Engineer: The target is sterile alpha motif domain containing 13, from amniotes: MRGVAEVKEPCSLPMLSVDMENKENGSVGVKNSMENGRPPDPADWAVTDVVNYFRTAGFEEQASAFQEQEIDGKSLLLMTRNDVLTGLQLKLGPALKIYEYHVKPLQSKHLKNNSS

The starting binder is a nanobody, with both chains numbered sequentially: EVQLQASGGGLVQAGGSLRLSCAASGRGLNNYFMAWFRQAPGKEREFVTAISYNGEPLSYTDSVKGRFTISRDNAKNTVYLEMNSLKPEDTAVYYCATISRFRLYALYEPEKYKYWGQGTQVTVSS

A model of the two together, with the target as the first chain:
């Protein structure tokens, strides 16, 4: 399974080393950088963050597949289009919407946040 | 939820063989890889090998290559570890565990596995 490149988040959650920003000095308590109650960089999302994201996006029925497969933010950013369209046993219509309107944009957001 | 039952451990002389089994039950197993870890006294759990849901071995740690063979019987949802040419260094509690194929990035990280079987002791006397 291959992932996508990382994407930089605008505010605070820079990627793998900063679910809070800075790992070298341990500044892990930066809650002000959270967006909608979850880390701004999708790479730092727990499984519960991913599931909640899709539930609030109107995909409650499909969100259980993400929970069942324990897809956290890192997994989400590594999923290919085919993983989403065929790998989660979802009906094609919802799967297409999930990929085009959510997974792909989140991967792009992560890449912008980590443009290096 | 997934439940795992490991069995087949025992005491064996160096050079001997054992076959471990890990029976799995639960939902969603078709997207989970099955892995074996082992933990020697005073050591951290270490990855041994894993197999995909379709029966393709994914990896073997270097110290067991050529001696251990992982296989899978999908009709029984059971994974086997054939251990040959056993050495005293193979003495450990062996654990089976599952990980979603979508979390393959964490294959070697025991802390990322949610479902674990109870261990089975393997003791190799010199």
């Amino acid at each position: 399974m291959r992932g996508v490149a990382e994407v930089k988040e605008p505010c605070s959650l820079p990627m793998l080393s900063v679910d809070m920003e800075n790992k070298e000095n341990g500044s892990v308590g930066v809650k002000n950088s959270m967006e909608n109650g979850r880390p701004p960089d999708p790479a730092d999302w727990a499984v519960t963050d991913v599931v909640n994201y899709f539930r609030t996006a109107g995909f409650e029925e499909q969100a259980s597949a993400f929970q069942e497969q324990e897809i956290d933010g890192k997994s989400l950013l590594l999923m290919t289009r085919n993983d989403v369209l065929t790998g989660l046993q979802l009906k094609l219509g919802p799967a297409l919407k999930i990929y085009e309107y959510h997974v792909k944009p989140l991967q792009s957001k992560h890449l912008k946040n980590n443009s290096s | 939820e997934v439940q795992l039952q490991a069995s087949g451990g025992g005491l064996v002389q160096a050079g001997g063989s054992l076959r471990l089994s890990c029976a799995a039950s639960g939902r969603g197993l078709n997207n989970y890889f099955m892995a074996w870890f082992r933990q020697a006294p005073g050591k951290e759990r270490e990855f041994v090998t894993a197999i995909s849901y379709n029966g393709e071995p994914l990896s073997y740690t270097d110290s067991v290559k050529g001696r251990f063979t992982i296989s899978r019987d999908n009709a029984k949802n059971t994974v086997y570890l054939e251990m040959n040419s056993l050495k005293p260094e193979d003495t450990a509690v062996y654990y089976c565990a599952t990980i979603s194929r979508f979390r393959l990035y964490a294959l070697y990280e025991p802390e990322k596995y949610k479902y674990w079987g109870q261990g089975t002791q393997v003791t190799v006397s010199s």

Where does it sit?

Analyst: On helices and loops spanning roughly target residues 68 to 88, where acidic E70, D72 and D83 flank hydrophobic I71, M79 and L88. The binder approaches with its CDR1 loop (including positions 27 to 33) and CDR3 (including 100 to 115). All structures and binding changes here come from computational prediction, not laboratory measurement.

Engineer: What do the binder changes Y32->S and R101->E do?

Analyst: They are predicted to weaken binding greatly, leaving no reliable pose. Y32 hydrogen-bonds to the target's E70 and E68 backbone, which serine may not reach. Glutamate probably turns R101's salt bridge with target D83 into repulsion.

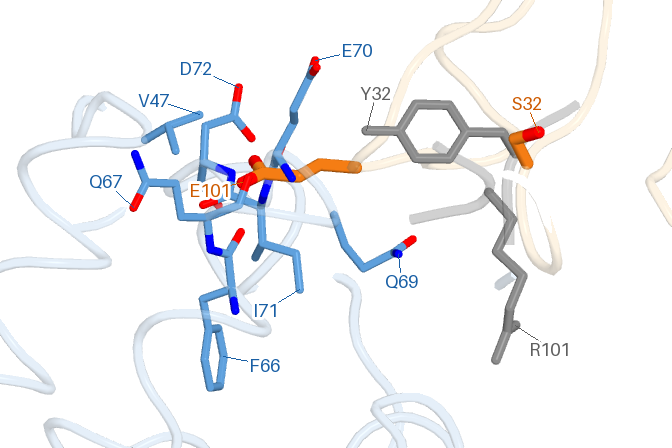
Y32->S and R101->E overlaid on the earlier pose near Q69 and E70, with old side chains gray, new ones orange and target residues blue. These views use one predicted model apiece and draw its polar contacts as dashes; some don't hold up in repeat predictions, and the text doesn't count them.

Engineer: And Y32->W, F102->Y and L104->E?

Analyst: This variant is predicted to strengthen binding and becomes the current lead. W32 trades hydrogen bonds for packing against target Q69 and E70. Y102 keeps phenylalanine's seat against target Q69, I71, M79, D83 and L88, and adds a hydrogen bond to the G87 backbone. Position 104 makes no lasting contact either way. No change can be credited alone.

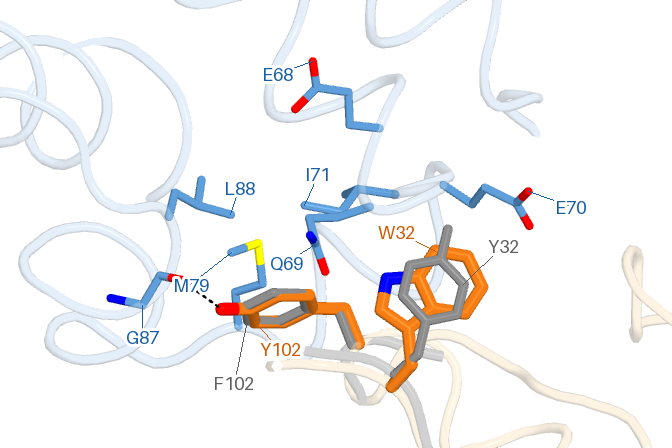
F102->Y and Y32->W with target Q69, E70, I71 and G87.

Engineer: From there, G28->S, N31->L and K114->R?

Analyst: Binding is predicted to weaken. Leucine gives up N31's hydrogen bond to the target's G87 backbone and only grazes Q89. R114 rests against target E70 without lysine's salt bridge, and R101 loses its bridge to D83. Position 28 remains uninvolved.

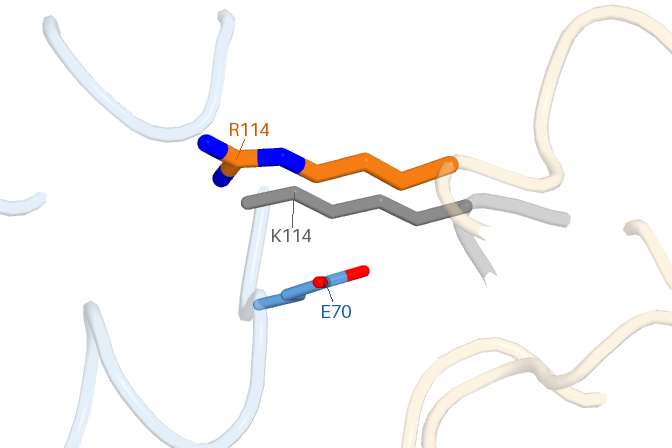
K114->R beside target E70.

Engineer: How about N31->H, Y102->Q and Y105->W?

Analyst: Predicted binding weakens sharply, and the placement becomes uncertain. Glutamine probably covers the hydrophobic patch less well than Y102's ring. Tryptophan also removes the hydroxyl of Y105, which hydrogen-bonds to target D72 and lies against K74 and L78.

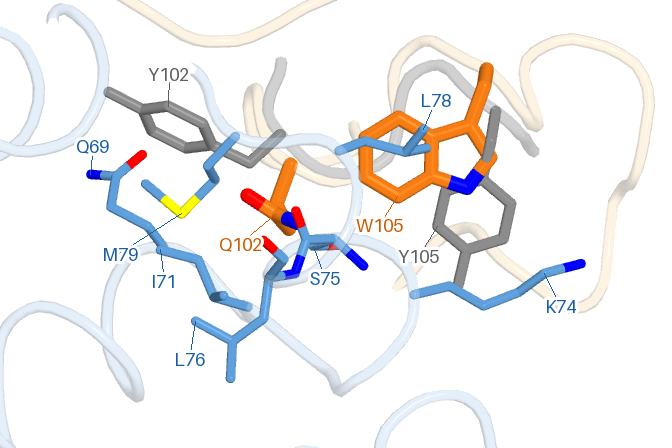
Y102->Q and Y105->W overlaid on the earlier pose near target I71, K74 and L78.

Engineer: R27->W, S100->E, Y102->F and Y105->L?

Analyst: These are predicted to weaken binding severely, with no dependable pose. Phenylalanine fits at 102 in the starting design, so suspicion falls elsewhere. Glutamate cannot donate S100's hydrogen bond to the target's Q69 backbone, and leucine cannot supply Y105's to D72.

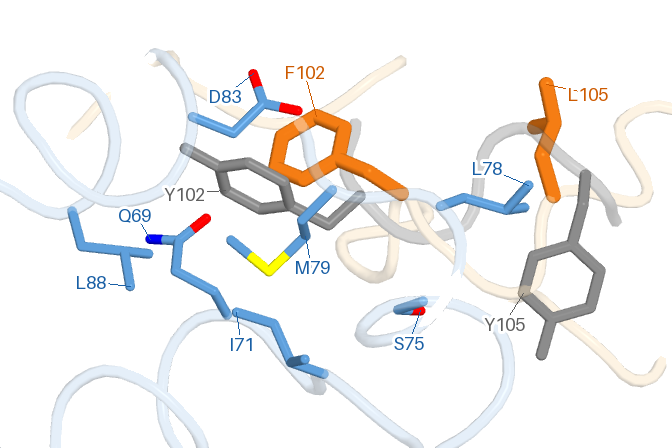
Y102->F and Y105->L overlaid on the earlier pose near target I71, L78 and M79.

Engineer: What about N31->Q, S100->N and Y102->R?

Analyst: Much weaker binding is predicted, and the binder has no clear position. Arginine would bring charge to the hydrophobic patch, while longer side chains at 31 and 100 may misalign hydrogen bonds to the target backbone.

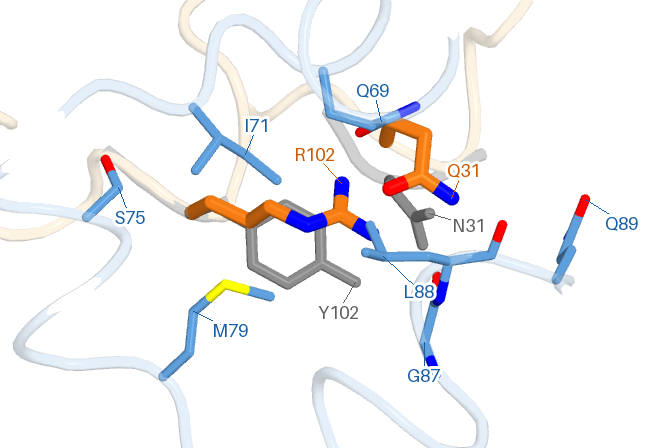
Y102->R and N31->Q overlaid on the earlier pose near target I71, M79 and G87.

Engineer: Take S100->H with R103->K.

Analyst: The pair is predicted to weaken binding drastically, leaving the arrangement unresolved. Histidine may be too bulky for serine's spot beside target Q69. Lysine keeps the charge but might not bridge both target E70 and D72 as R103 does.

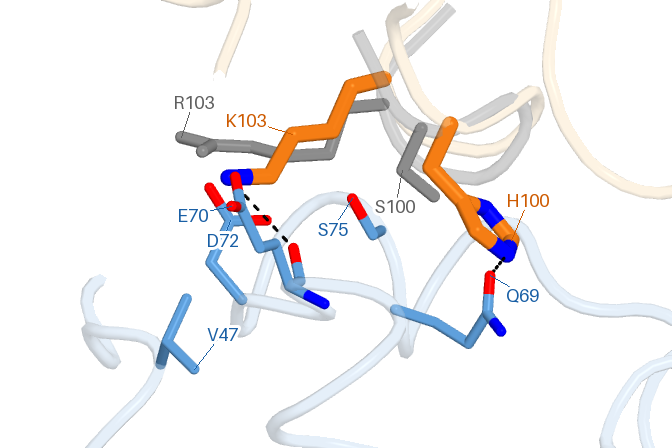
R103->K and S100->H with target Q69, E70 and D72.

Engineer: G28->T, N31->T, F33->D and Y102->F?

Analyst: Predicted binding is essentially unchanged, so the current lead stays. Both hydrogen bonds to target G87 disappear, as does W32's packing against Q69, but F102 covers the same patch. Positions 28 and 33 make no lasting contact. Here the ring seems more important than its hydroxyl.

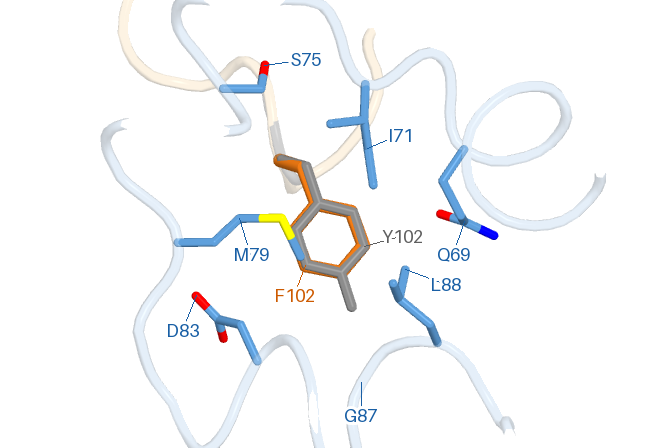
Y102->F among target I71, M79, G87 and L88.

Engineer: And R27->K with Y102->S?

Analyst: They are predicted to weaken binding substantially, with no trustworthy pose. R27 only brushes target E68, so the likelier cause is serine leaving I71, M79 and L88 uncovered.

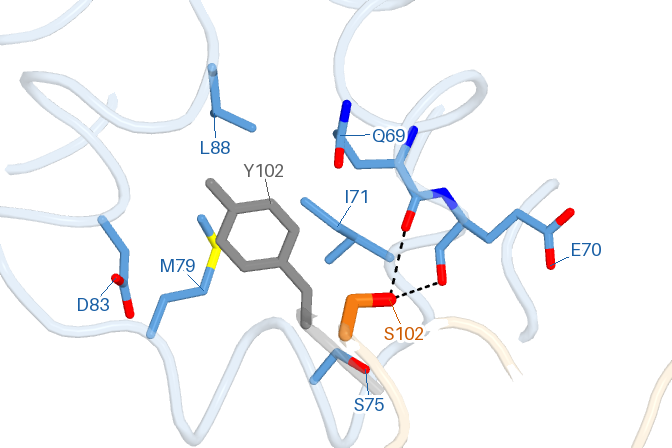
Y102->S near target I71, M79 and L88.

Engineer: What happens with S100->R, Y102->G, Y105->R and Y115->F?

Analyst: Predicted binding weakens steeply, and the pose is uncertain. Glycine removes the side chain serving the hydrophobic patch, and two arginines replace hydrogen-bonding residues. Y115 only skims target E70, making it a less likely cause.

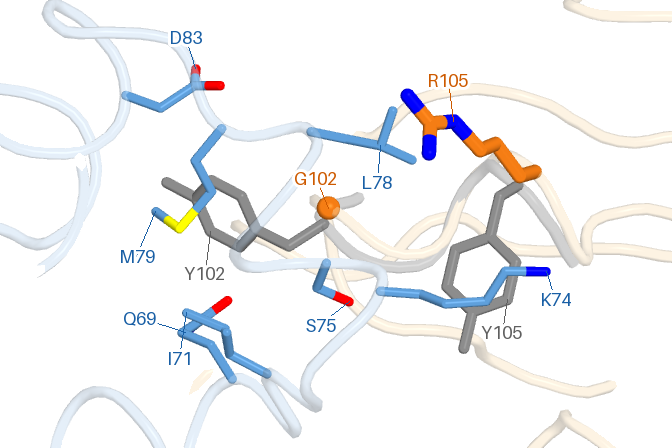
Y102->G and Y105->R overlaid on the earlier pose near target I71, K74 and M79.

Engineer: Y102->R with Y105->F?

Analyst: This variant is predicted to weaken binding greatly and has no credible placement. Arginine again replaces the ring at 102, while F105 stays aromatic but lacks the hydroxyl for target D72. Either could be responsible.

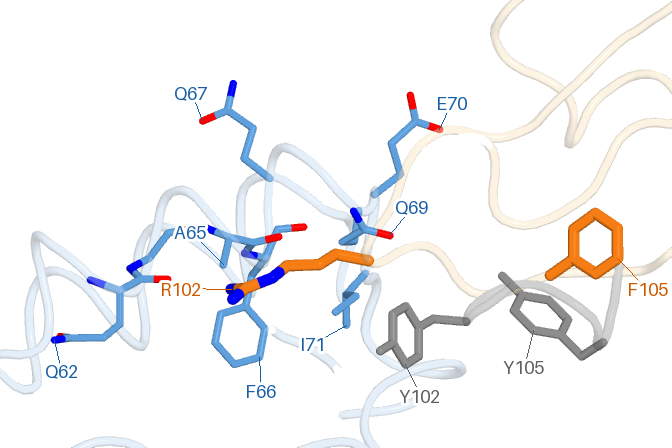
Y102->R and Y105->F overlaid on the earlier pose near target Q69, E70 and I71.

Engineer: G28->S, N31->L, R103->E and K114->R?

Analyst: Together they are predicted to strengthen binding, and this becomes the current lead. R103's salt bridges to target E70 and D72 vanish, E103 makes no lasting contact, and the binder shifts. Previously idle position 28 now hydrogen-bonds to target Q69 and Q89, L31 nestles against Q69, D83 and G87, and both R27 and R114 bridge to E70. S100 and Y102 leave Q69, with Y102 now lying against I71, S75, L78 and M79 and hydrogen-bonding to D83.

The other three changes alone are predicted to weaken binding, so R103->E makes the difference in this combination. It may release the old pose and let CDR1 engage.

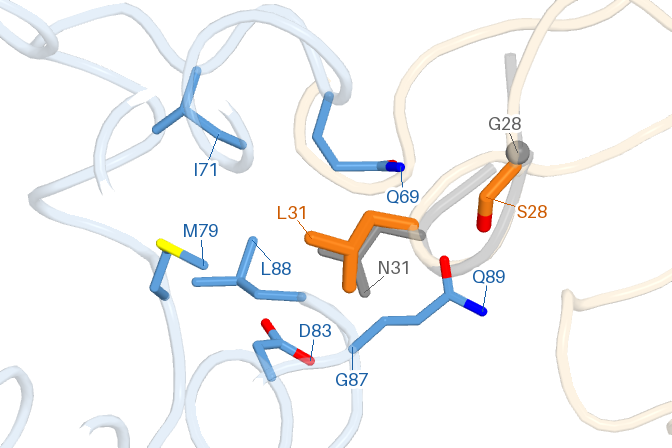
N31->L and G28->S near target Q69, G87 and Q89, with the old binder overlaid on the new pose.

Engineer: On that design, R27->Y, L31->F and Y102->L?

Analyst: Binding is predicted to weaken sharply, without a convincing pose. Tyrosine cannot form R27's salt bridge to target E70, phenylalanine may crowd L31's space, and leucine lacks Y102's ring and its hydroxyl for D83.

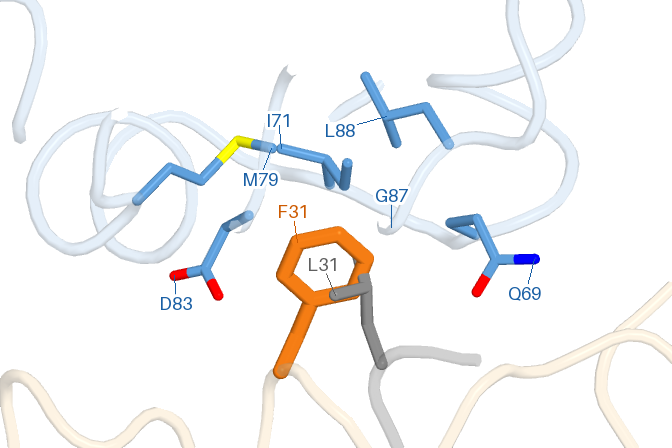
L31->F among target Q69, D83 and G87.

Engineer: What about restoring two starting residues, L31->N and R114->K?

Analyst: That is predicted to weaken binding severely, leaving the placement unclear. With E103 present, the binder may depend on leucine's packing against target Q69, D83 and G87, on arginine's reach to E70, or on both.

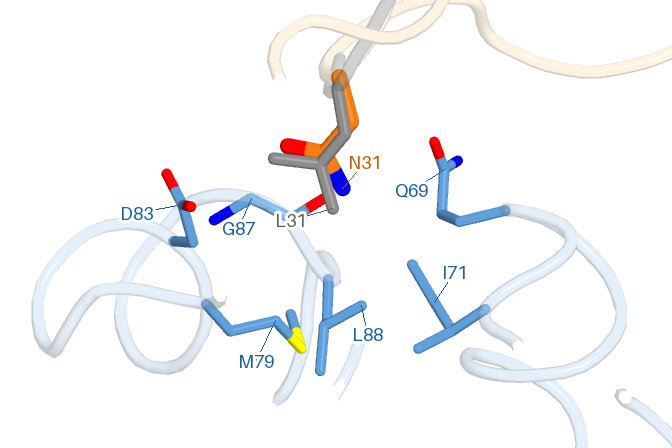
L31->N overlaid on the earlier pose near target Q69, D83 and G87.

Engineer: F33->D and R101->K?

Analyst: The pair is predicted to strengthen binding and becomes the current lead. K101 keeps arginine's packing and salt bridge with target D83, and position 33 stays out of steady contact. S28 gains a hydrogen bond to target Q69, while N30 loses its contact with Q89. These small differences don't clearly explain the gain.

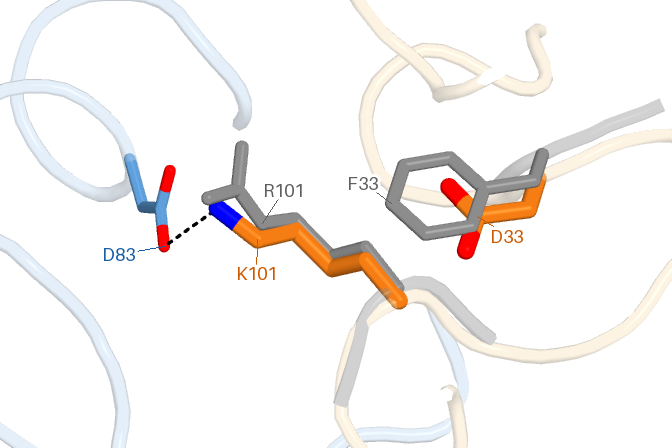
R101->K and F33->D with target D83.

Engineer: From there, L31->T, L107->I and R114->K?

Analyst: A large weakening is predicted, with no reliable pose. Position 107 has no steady contact to lose. More plausibly, threonine underfills leucine's space, or lysine holds target E70 less well.

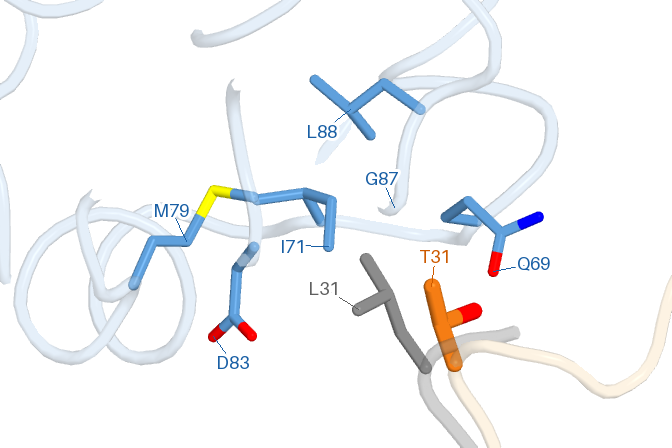
L31->T overlaid on the earlier pose near target Q69, D83 and G87.

Engineer: And L31->E, Y102->D and R114->V?

Analyst: They are predicted to weaken binding drastically, and the pose is unresolved. Two residues that lie against target D83 become acidic, probably repelling it, and valine cannot form the salt bridge to E70.

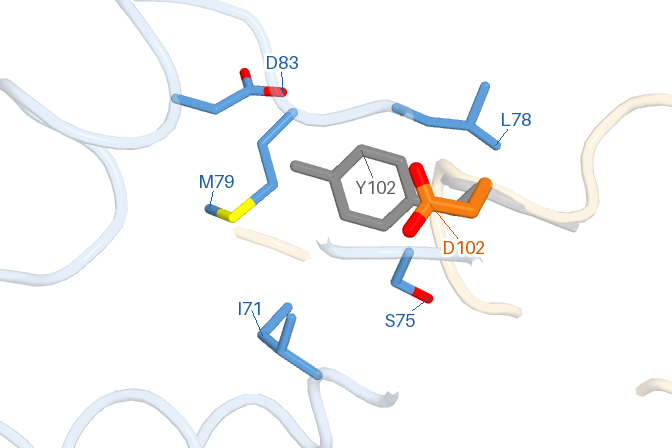
Y102->D overlaid on the earlier pose near target I71, M79 and D83.

Engineer: Which design is best overall?

Analyst: The one completed by F33->D and R101->K, which also carries G28->S, N31->L, Y32->W, F102->Y, R103->E, L104->E and K114->R. It is predicted to bind far more strongly than the start, with a confidently modelled interface: EVQLQASGGGLVQAGGSLRLSCAASGRSLNLWDMAWFRQAPGKEREFVTAISYNGEPLSYTDSVKGRFTISRDNAKNTVYLEMNSLKPEDTAVYYCATISKYEEYALYEPEKYRYWGQGTQVTVSS

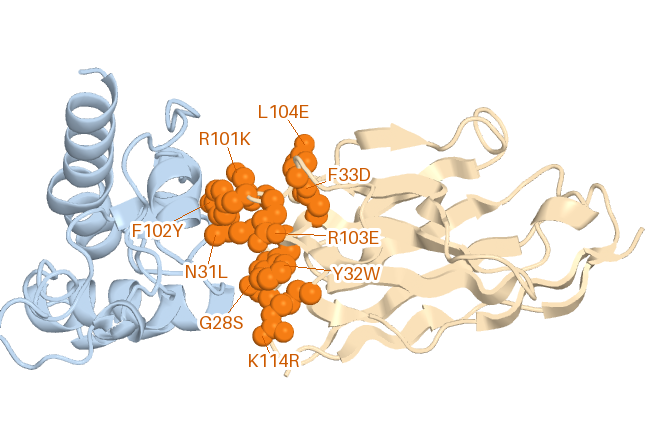
The whole final complex, with the target pale blue, the binder pale orange and side chains that differ from the start as orange spheres.

Engineer: So what does this target want?

Analyst: The predictions favor an aromatic ring at binder position 102 over target I71, L78 and M79, with tyrosine also hydrogen-bonding to D83. They favor a positive side chain at 101 for D83, and arginines at 27 and 114 for E70, supported by Y115's hydrogen bond. Around target Q69, they favor a small hydrogen-bonding residue at 28, leucine at 31 and tryptophan at 32. That arrangement comes with glutamate at 103, even at the cost of salt bridges.

Avoid nonaromatic residues at 102, acids facing D83 and, in the shifted pose, replacing L31 and R114 together. Every variant combines several changes, so these single-position preferences remain inferences.